Mutations in a minibinder designed against a Clostridium perfringens HU protein

The target was the HU family DNA-binding protein of Clostridium perfringens.

Target sequence: MTKLELVKGLSEETGLTRKEVEERLSFIDKAVEFSTKVPGVKVKLSKYFTVERKHIEAKTGEMTRVNENGVKVKVPYSTEAHDELSFKKTTASKRV

Starting binder sequence: MSEEMRKMVRKALKEAVKIVRRVLKKMGYSDEEIEKLISEATSFVMNIIESIADDDDGDGSRNFLKQFVQNLVFVMMAFILNMLS

Here is the predicted structure of the unmutated complex.
């Protein structure tokens, strides 16, 4: 089953436009985000995997670049603190 | 989760399952494949509903749960699409 086939089939069944169906299909993302809003809480999304929100600390450092004269120089970089979703297999996923 | 909310969820899930089954049947899936996919999608949405309900007394959680229930068909079908991909 392709996404195009699914959007067509749901549009016909519900009477919504294909654009409206695509927008509603994205609601799964909102639901995962809402259910994982507390960092460190594992949510079982299926028999076979869990998801949890992890907080990633801000990071600073240096990277080596080669400048226009062919000389290696250190250039600073930084990344902001953010959250990410971590997906993990369950024990049940190991024997299907 | 209140008994009123549980009744709403059961009713909405029953209706969503009917639509999901019909769409998958029109796509040519066997009854066995369809029931397996529905069982897994039902587990998925119930796990999310329970997680939202465990967030308890917030008006935000109740309002989001109502929105989620209104979109069960689409969430279940999105899950099924990802499983088949």
């Amino acid at each position: 089953m392709t996404k195009l086939e699914l959007v067509k089939g749901l549009s016909e069944e519900t009477g919504l436009t294909r654009k409206e169906v695509e927008e509603r299909l994205s609601f799964i993302d909102k639901a995962v985000e809402f259910s994982t809003k507390v960092p460190g809480v594992k949510v079982k999304l299926s028999k076979y995997f869990t998801v949890e929100r992890k907080h990633i600390e801000a990071k600073t450092g240096e990277m080596t670049r080669v400048n226009e004269n062919g000389v290696k120089v250190k250039v600073p970089y930084s990344t902001e603190a953010h959250d990410e979703l971590s997906f993990k297999k369950t024990t049940a996923s190991k024997r299907v | 989760m209140s008994e009123e909310m549980r009744k709403m969820v059961r009713k909405a899930l029953k209706e969503a399952v009917k639509i999901v089954r019909r769409v998958l049947k029109k796509m040519g899936y066997s009854d066995e494949e369809i029931e397996k996919l529905i069982s897994e999608a039902t587990s998925f949405v119930m796990n999310i509903i329970e997680s939202i309900a465990d967030d308890d007394d917030g008006d935000g959680s109740r309002n989001f749960l109502k929105q989620f229930v209104q979109n069960l068909v689409f969430v279940m079908m999105a899950f099924i699409l990802n499983m088949l991909s």

All structures and effects on binding are a prediction model's estimates, presumably reasonable but not measured.

The first step combined I52V, F64Y, Q67I and L84P, and interaction with the target was predicted to be strongly disfavoured. The binder's Phe64 had lain against target Phe27, Lys30, Ala31 and Phe34, and its Leu84 against target Met1. The variant could not be placed reliably. A hydroxyl in a largely nonpolar site or a proline in the third helix may have been responsible. The starting design remained the baseline.

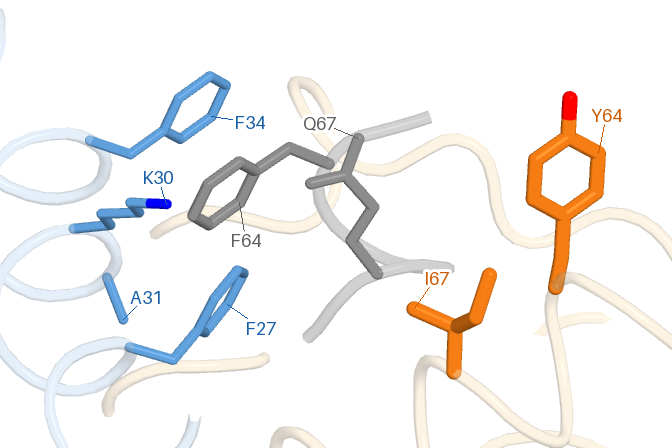
F64Y and Q67I overlaid on the earlier pose, with old side chains gray, new ones orange, and target Phe27, Lys30, Ala31 and Phe34 blue. Here and below, any dashes link polar atoms that lie close in one sampled model; some don't hold up in repeat predictions, and the text doesn't count them.

Variant G60E/Q67E was predicted to enhance affinity and became the baseline. Binder Gly60 had only grazed target Phe34, whereas Glu60 rested against that ring and formed a salt bridge with target Lys37. Glutamate suits such a site, offering methylene groups to the ring and a negative charge to the lysine. Binder Glu67 kept the glutamine's contact with target Phe27. Position 60 was thus the likelier source of the gain, though neither mutation was tried alone.

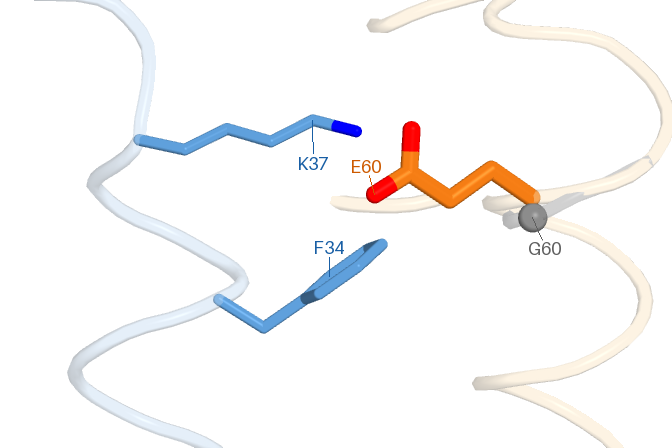
G60E beside target Phe34 and Lys37.

With M27H, F64M, F74K and I80L, the modelled interaction was greatly weakened, and the baseline stood. Binder Phe74 had nestled among target Leu10, Leu16, Val21, Arg24 and Leu25. No dependable complex emerged, but lysine there would bring a positive charge among aliphatic side chains and close to an arginine, a plausible cause of the loss.

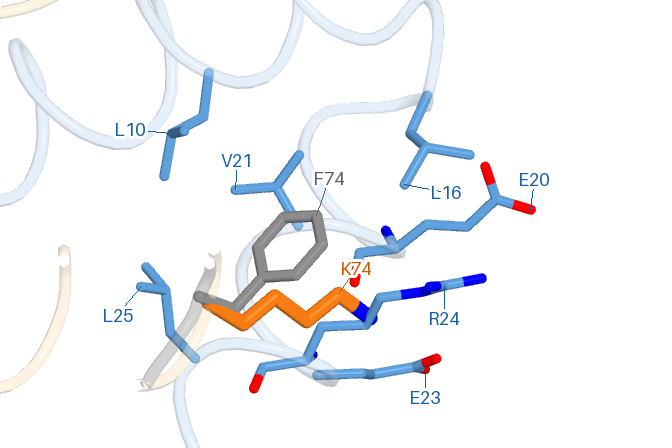
F74K overlaid on the earlier pose, near target Leu10, Leu16, Val21, Arg24 and Leu25.

Under I38T and F68M, binding was predicted to be essentially unaffected, and the pair was not kept. Binder position 38 made no lasting target contact before or after. Binder Met68 met target Phe27 and Ala31 as the phenylalanine had, suggesting that a flexible nonpolar chain could stand in for the ring.

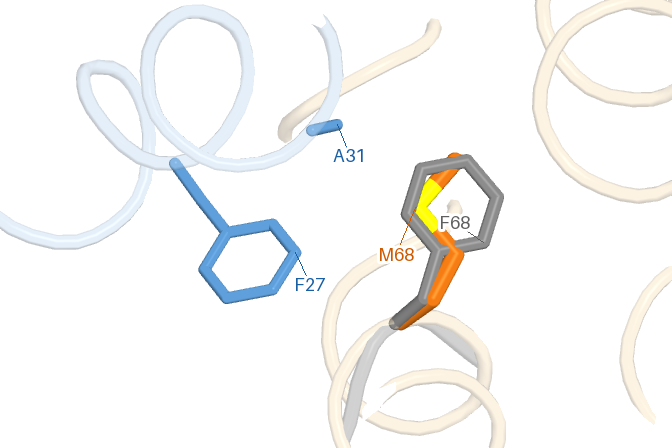
F68M beside target Phe27 and Ala31.

Variant F64M/L81Y was computed to preserve affinity and was not adopted. Binder Met64 retained target Phe27 and Phe34 but lost Lys30 and Ala31. The binder's larger Tyr81 kept the leucine's contacts with target Met1, Lys3 and Leu6 and also reached Thr2. A loss at one site may have offset a gain at the other.

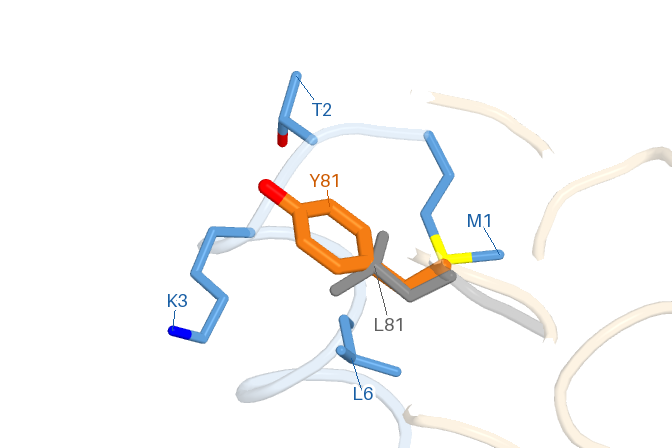
L81Y beside target Met1, Thr2, Lys3 and Leu6.

In the V23I/F64M variant, the predicted interaction was much weaker, and both mutations were dropped. Binder Val23 had touched target Gly9 and Glu13, while binder Phe64 had spanned target Phe27 and Phe34. The variant's placement was uncertain, and the contacts did not explain so large a loss, since Met64 had been tolerated alongside Tyr81.

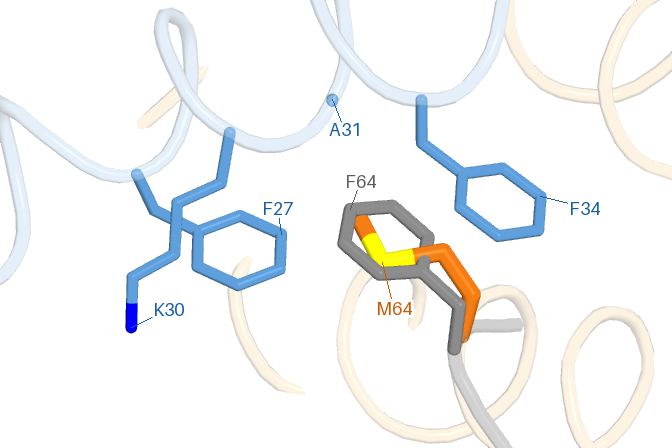
F64M beside target Phe27, Lys30, Ala31 and Phe34.

Under I19E and L81F, binding was expected to be strongly disfavoured, so the baseline was unchanged. Binder Ile19 had leaned on target Glu13, where a glutamate would set like charges side by side. The binder's new Phe81 would have faced the target's N-terminal residues. Repulsion was a reasonable suspect, but no trustworthy structure was available to support it.

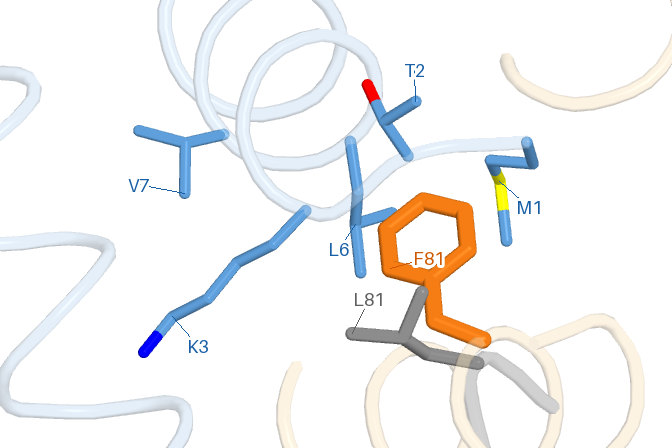
L81F overlaid on the earlier pose, near target Met1, Thr2, Lys3 and Leu6.

Variant I52L/F74Y was predicted to lower affinity sharply and was set aside. Binder Ile52 had contacted target Phe34 and Ser35, and binder Phe74 had occupied the target's leucine-rich patch. Both mutations looked conservative, yet no settled binding mode remained. Burying a tyrosine hydroxyl may have been costly, or leucine's different branching may have fitted poorly.

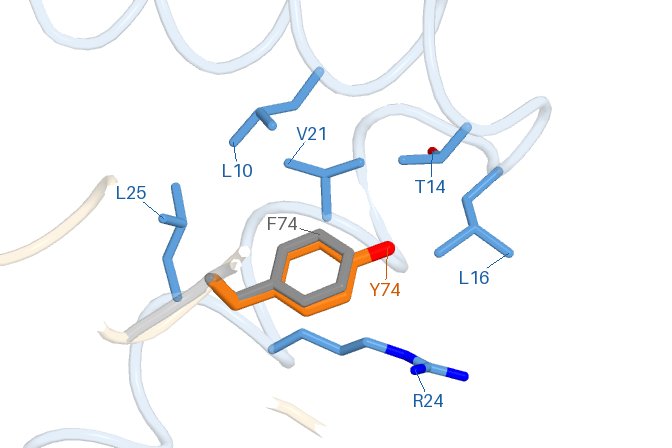
F74Y overlaid on the earlier pose, near target Leu10, Leu16, Val21, Arg24 and Leu25.

The next step brought K26R, D55S, F64D and N71E, and the modelled interaction was severely weakened. Binder Lys26 and Asp55 had formed salt bridges with target Glu13 and Lys37, respectively, and serine could not maintain the latter. Binder positions 64 and 71, both previously against target Phe27, now carried charges that would be costly to shield from water. The variant lacked a reliable pose and was discarded.

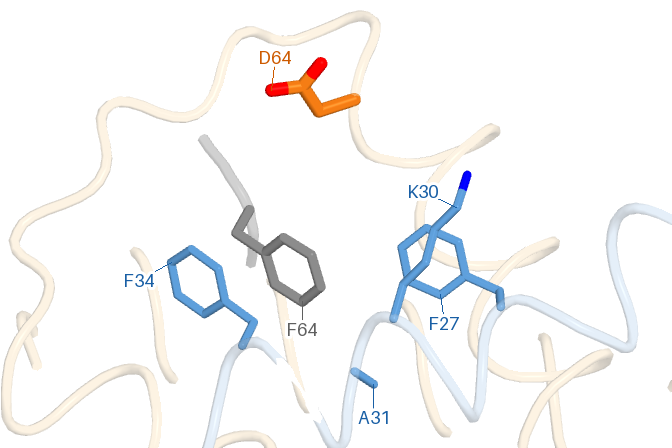
F64D overlaid on the earlier pose, near target Phe27, Lys30, Ala31 and Phe34.

Under R22W, K26S, F44L and F68Q, interaction was predicted to be heavily disfavoured, and none was retained. Binder Arg22 and Lys26 had both paired with target Glu13, and their replacements were uncharged. Binder Phe44 had covered target Ile28 and Leu45, and binder Phe68 target Phe27 and Ala31. The variant's position was unresolved, but lost charge pairing and reduced nonpolar surface could each have contributed.

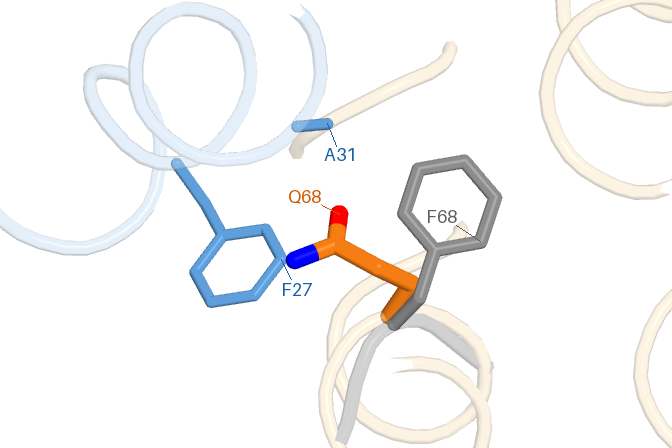
F68Q overlaid on the earlier pose, near target Phe27 and Ala31.

Variant I19N/Y29D/D55F/N71L was computed to lower affinity greatly, leaving the baseline in place. Binder Tyr29 had lain against target Met1 and hydrogen-bonded to its backbone, a dual role that a short aspartate was unlikely to fill. Phenylalanine at binder position 55 could not form the salt bridge with target Lys37. With no credible complex, these explanations remained conjectures.

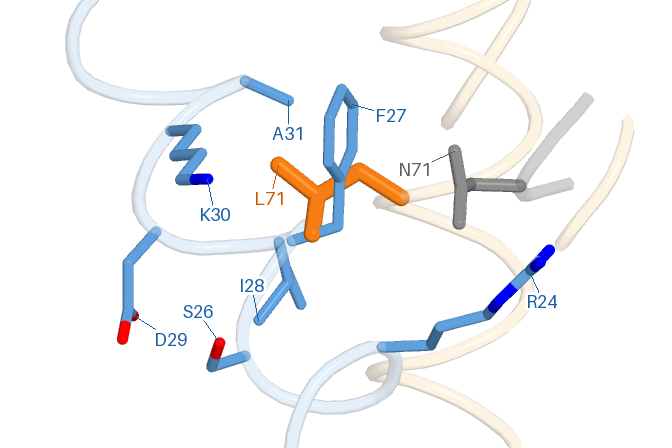
N71L overlaid on the earlier pose, near target Arg24, Phe27 and Ile28.

With E60K, F64A, F68M and F79K, the predicted interaction was far weaker, and the set was rejected. Binder Lys60 would face target Lys37 with a like charge, Ala64 lacked the ring that had met target Phe27 and Phe34, and binder Lys79 would lie near nonpolar target Ile28 and Leu45. The variant could not be docked with confidence, but these seemed likelier causes than the previously tolerated F68M.

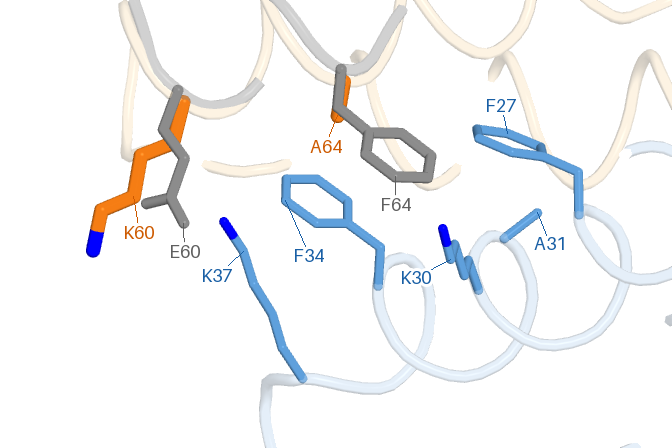
F64A and E60K overlaid on the earlier pose, near target Phe27, Lys30, Ala31, Phe34 and Lys37.

Under F44I, N47Q, S61M and I80Y, binding was expected to be strongly disfavoured, and the baseline held. Binder Asn47 had hydrogen-bonded to the backbone of target Lys44, on a strand whose Leu45 met binder Phe44. A longer amide and a smaller hydrophobic side chain may have spoiled that fit, although the new arrangement was too uncertain to tell.

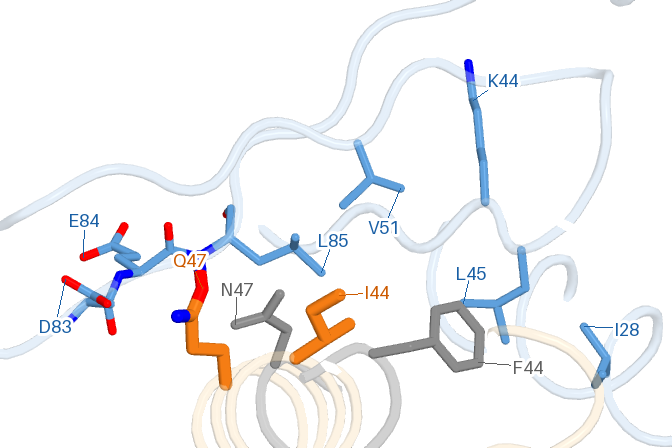
F44I and N47Q with target Ile28, Lys44 and Leu45.

Variant L24I/S61N/F74T/A78D was predicted to reduce affinity steeply and was not pursued. Threonine at binder position 74 would leave much of the target's leucine-rich patch uncovered. Binder Ala78 had sat against target Ile28, a poor neighbour for a carboxylate. Either change might explain why no well-defined complex resulted.

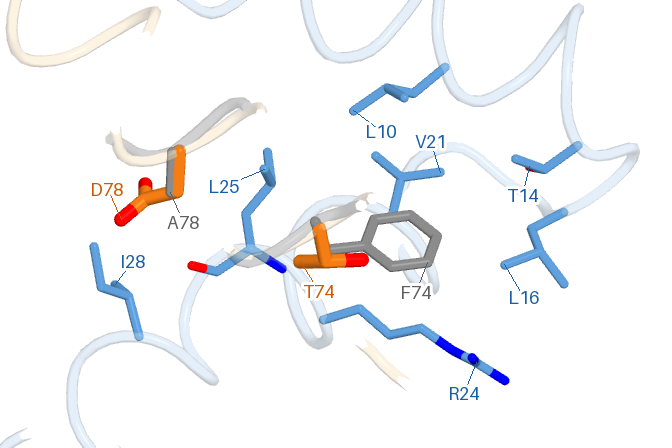
F74T and A78D overlaid on the earlier pose, near target Leu10, Leu16, Val21, Leu25 and Ile28.

In the M27L/S51A variant, the modelled interaction was preserved, and the baseline was left as it was. Binder Leu27 kept target Met1 and Glu5 but lost Leu6, while binder Val23 gained target Leu10. Binder Ala51 touched target Val43 as serine had, suggesting that the hydroxyl was dispensable.

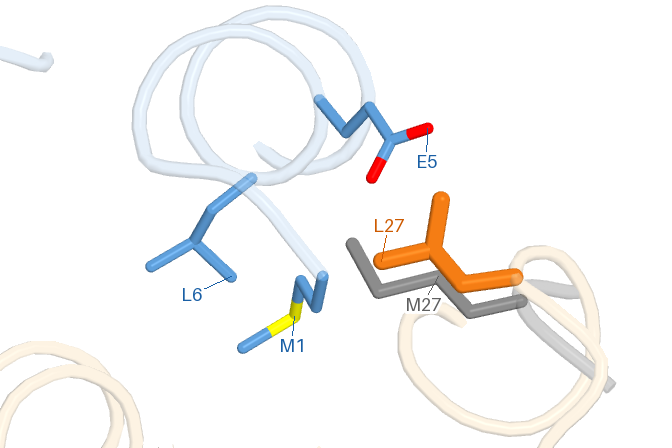
M27L beside target Met1, Glu5 and Leu6.

Under V23I, S51A, F68M and L81Y, interaction was predicted to be favoured, and all four mutations entered the baseline. Binder Ile23, one carbon larger than valine, added target Leu10 to its contacts with Gly9 and Glu13, and binder Tyr81 again extended to target Thr2. The binder's Ala51 and Met68 kept their predecessors' partners. Elsewhere, binder Gln70 gained a backbone hydrogen bond to target Arg24, and binder Met27 lost target Leu6. Each mutation had appeared earlier in a step that brought no gain, so the benefit may have come from small packing improvements acting together.

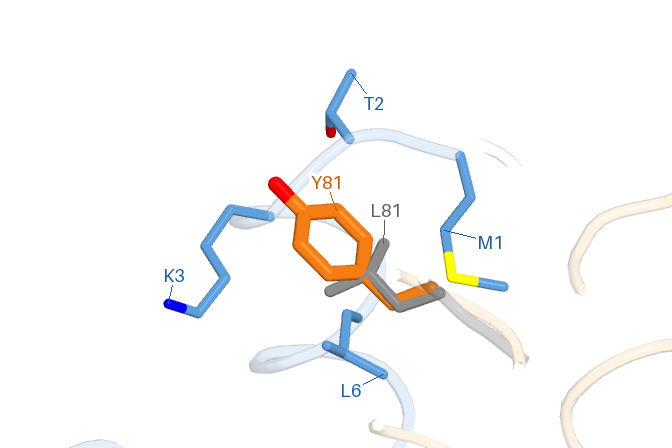
L81Y with target Met1, Thr2, Lys3 and Leu6.

Variant F79Y/M83L was computed to leave affinity about the same and was not carried forward. Binder Phe79 had only brushed target Ile28, and tyrosine added equally faint contacts with target Ser46 and Phe49. Binder position 83 had no consistent partner in either form. Both sites were probably too peripheral for such mild changes to matter.

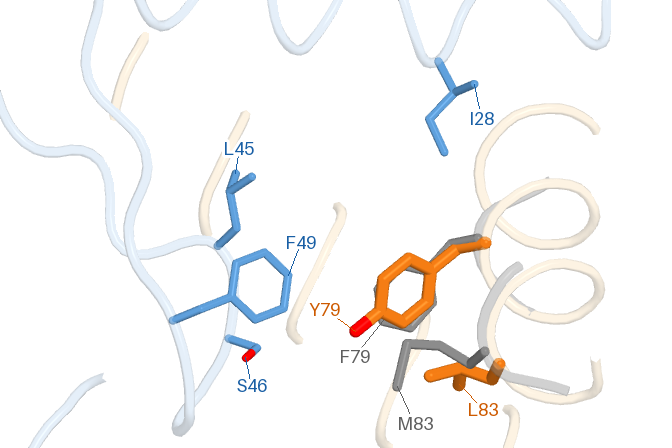
F79Y and M83L with target Ile28, Leu45, Ser46 and Phe49.

With I23V, F44E, E60G and F79A, the predicted interaction was weakened, and the baseline was retained. Binder Val23 kept target Glu13 but lost Gly9 and Leu10. Binder Glu44 met target Leu45 and Ser46 but no longer Ile28, and binder Gly60 gave up the salt bridge to target Lys37 and most of the contact with Phe34. The binder's Ala79 stayed marginal, and its Gln70 lost the hydrogen bond to target Arg24. The decline was consistent with undoing earlier gains, though F44E may have shared the blame.

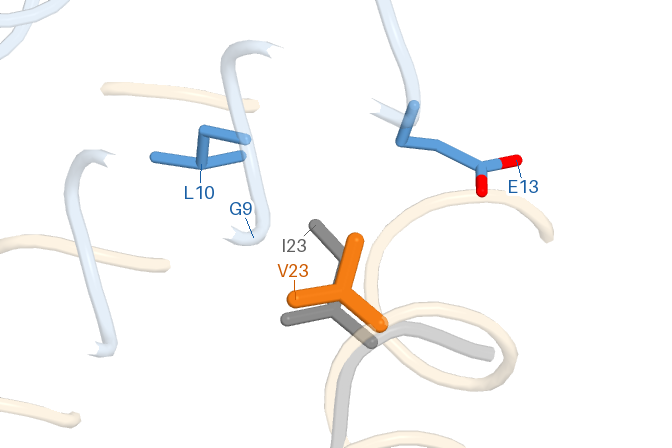
I23V beside target Gly9, Leu10 and Glu13.

The best design overall carried V23I, S51A, G60E, Q67E, F68M and L81Y. It was predicted to bind far better than the starting design, with a confidently modelled interface.

Final binder sequence: MSEEMRKMVRKALKEAVKIVRRILKKMGYSDEEIEKLISEATSFVMNIIEAIADDDDGDESRNFLKEMVQNLVFVMMAFIYNMLS

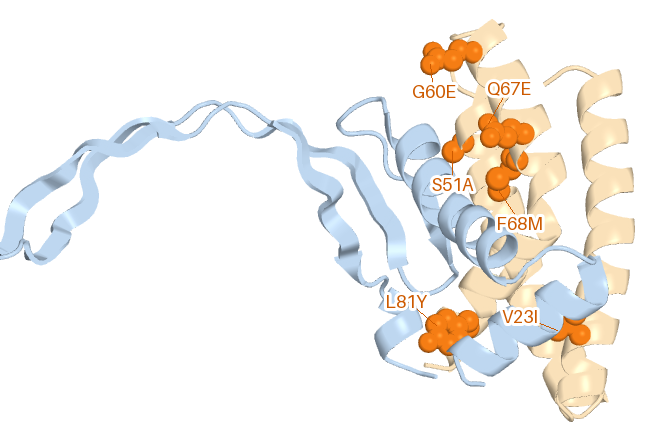
The whole final complex, with the target pale blue, the binder pale orange, and side chains that differ from the start as orange spheres.

The predictions favoured a binder with a broad hydrophobic face, centred on its third helix. Binder Phe74 lay against target Leu10, Leu16 and Val21, and binder Phe64 against target Phe27 and Phe34, while Phe44 from the second helix covered target Ile28 and Leu45. Binder position 68 accepted phenylalanine or methionine, and position 51 serine or alanine. Isoleucine at 23 and tyrosine at 81 extended the face and were favoured as part of a combination.

Around that face, the predictions favoured complementary charges: binder Arg22 and Lys26 for target Glu13, and binder Asp55, Asp57 and Glu60 for target Lys37. Binder Tyr29 and Asn47 supplied hydrogen bonds to the target backbone. The changes to avoid were small or polar replacements for the central phenylalanines, even tyrosine, along with charges on nonpolar patches and the removal or reversal of salt bridges. Because every step changed several residues, these preferences were inferred from combinations rather than established one position at a time.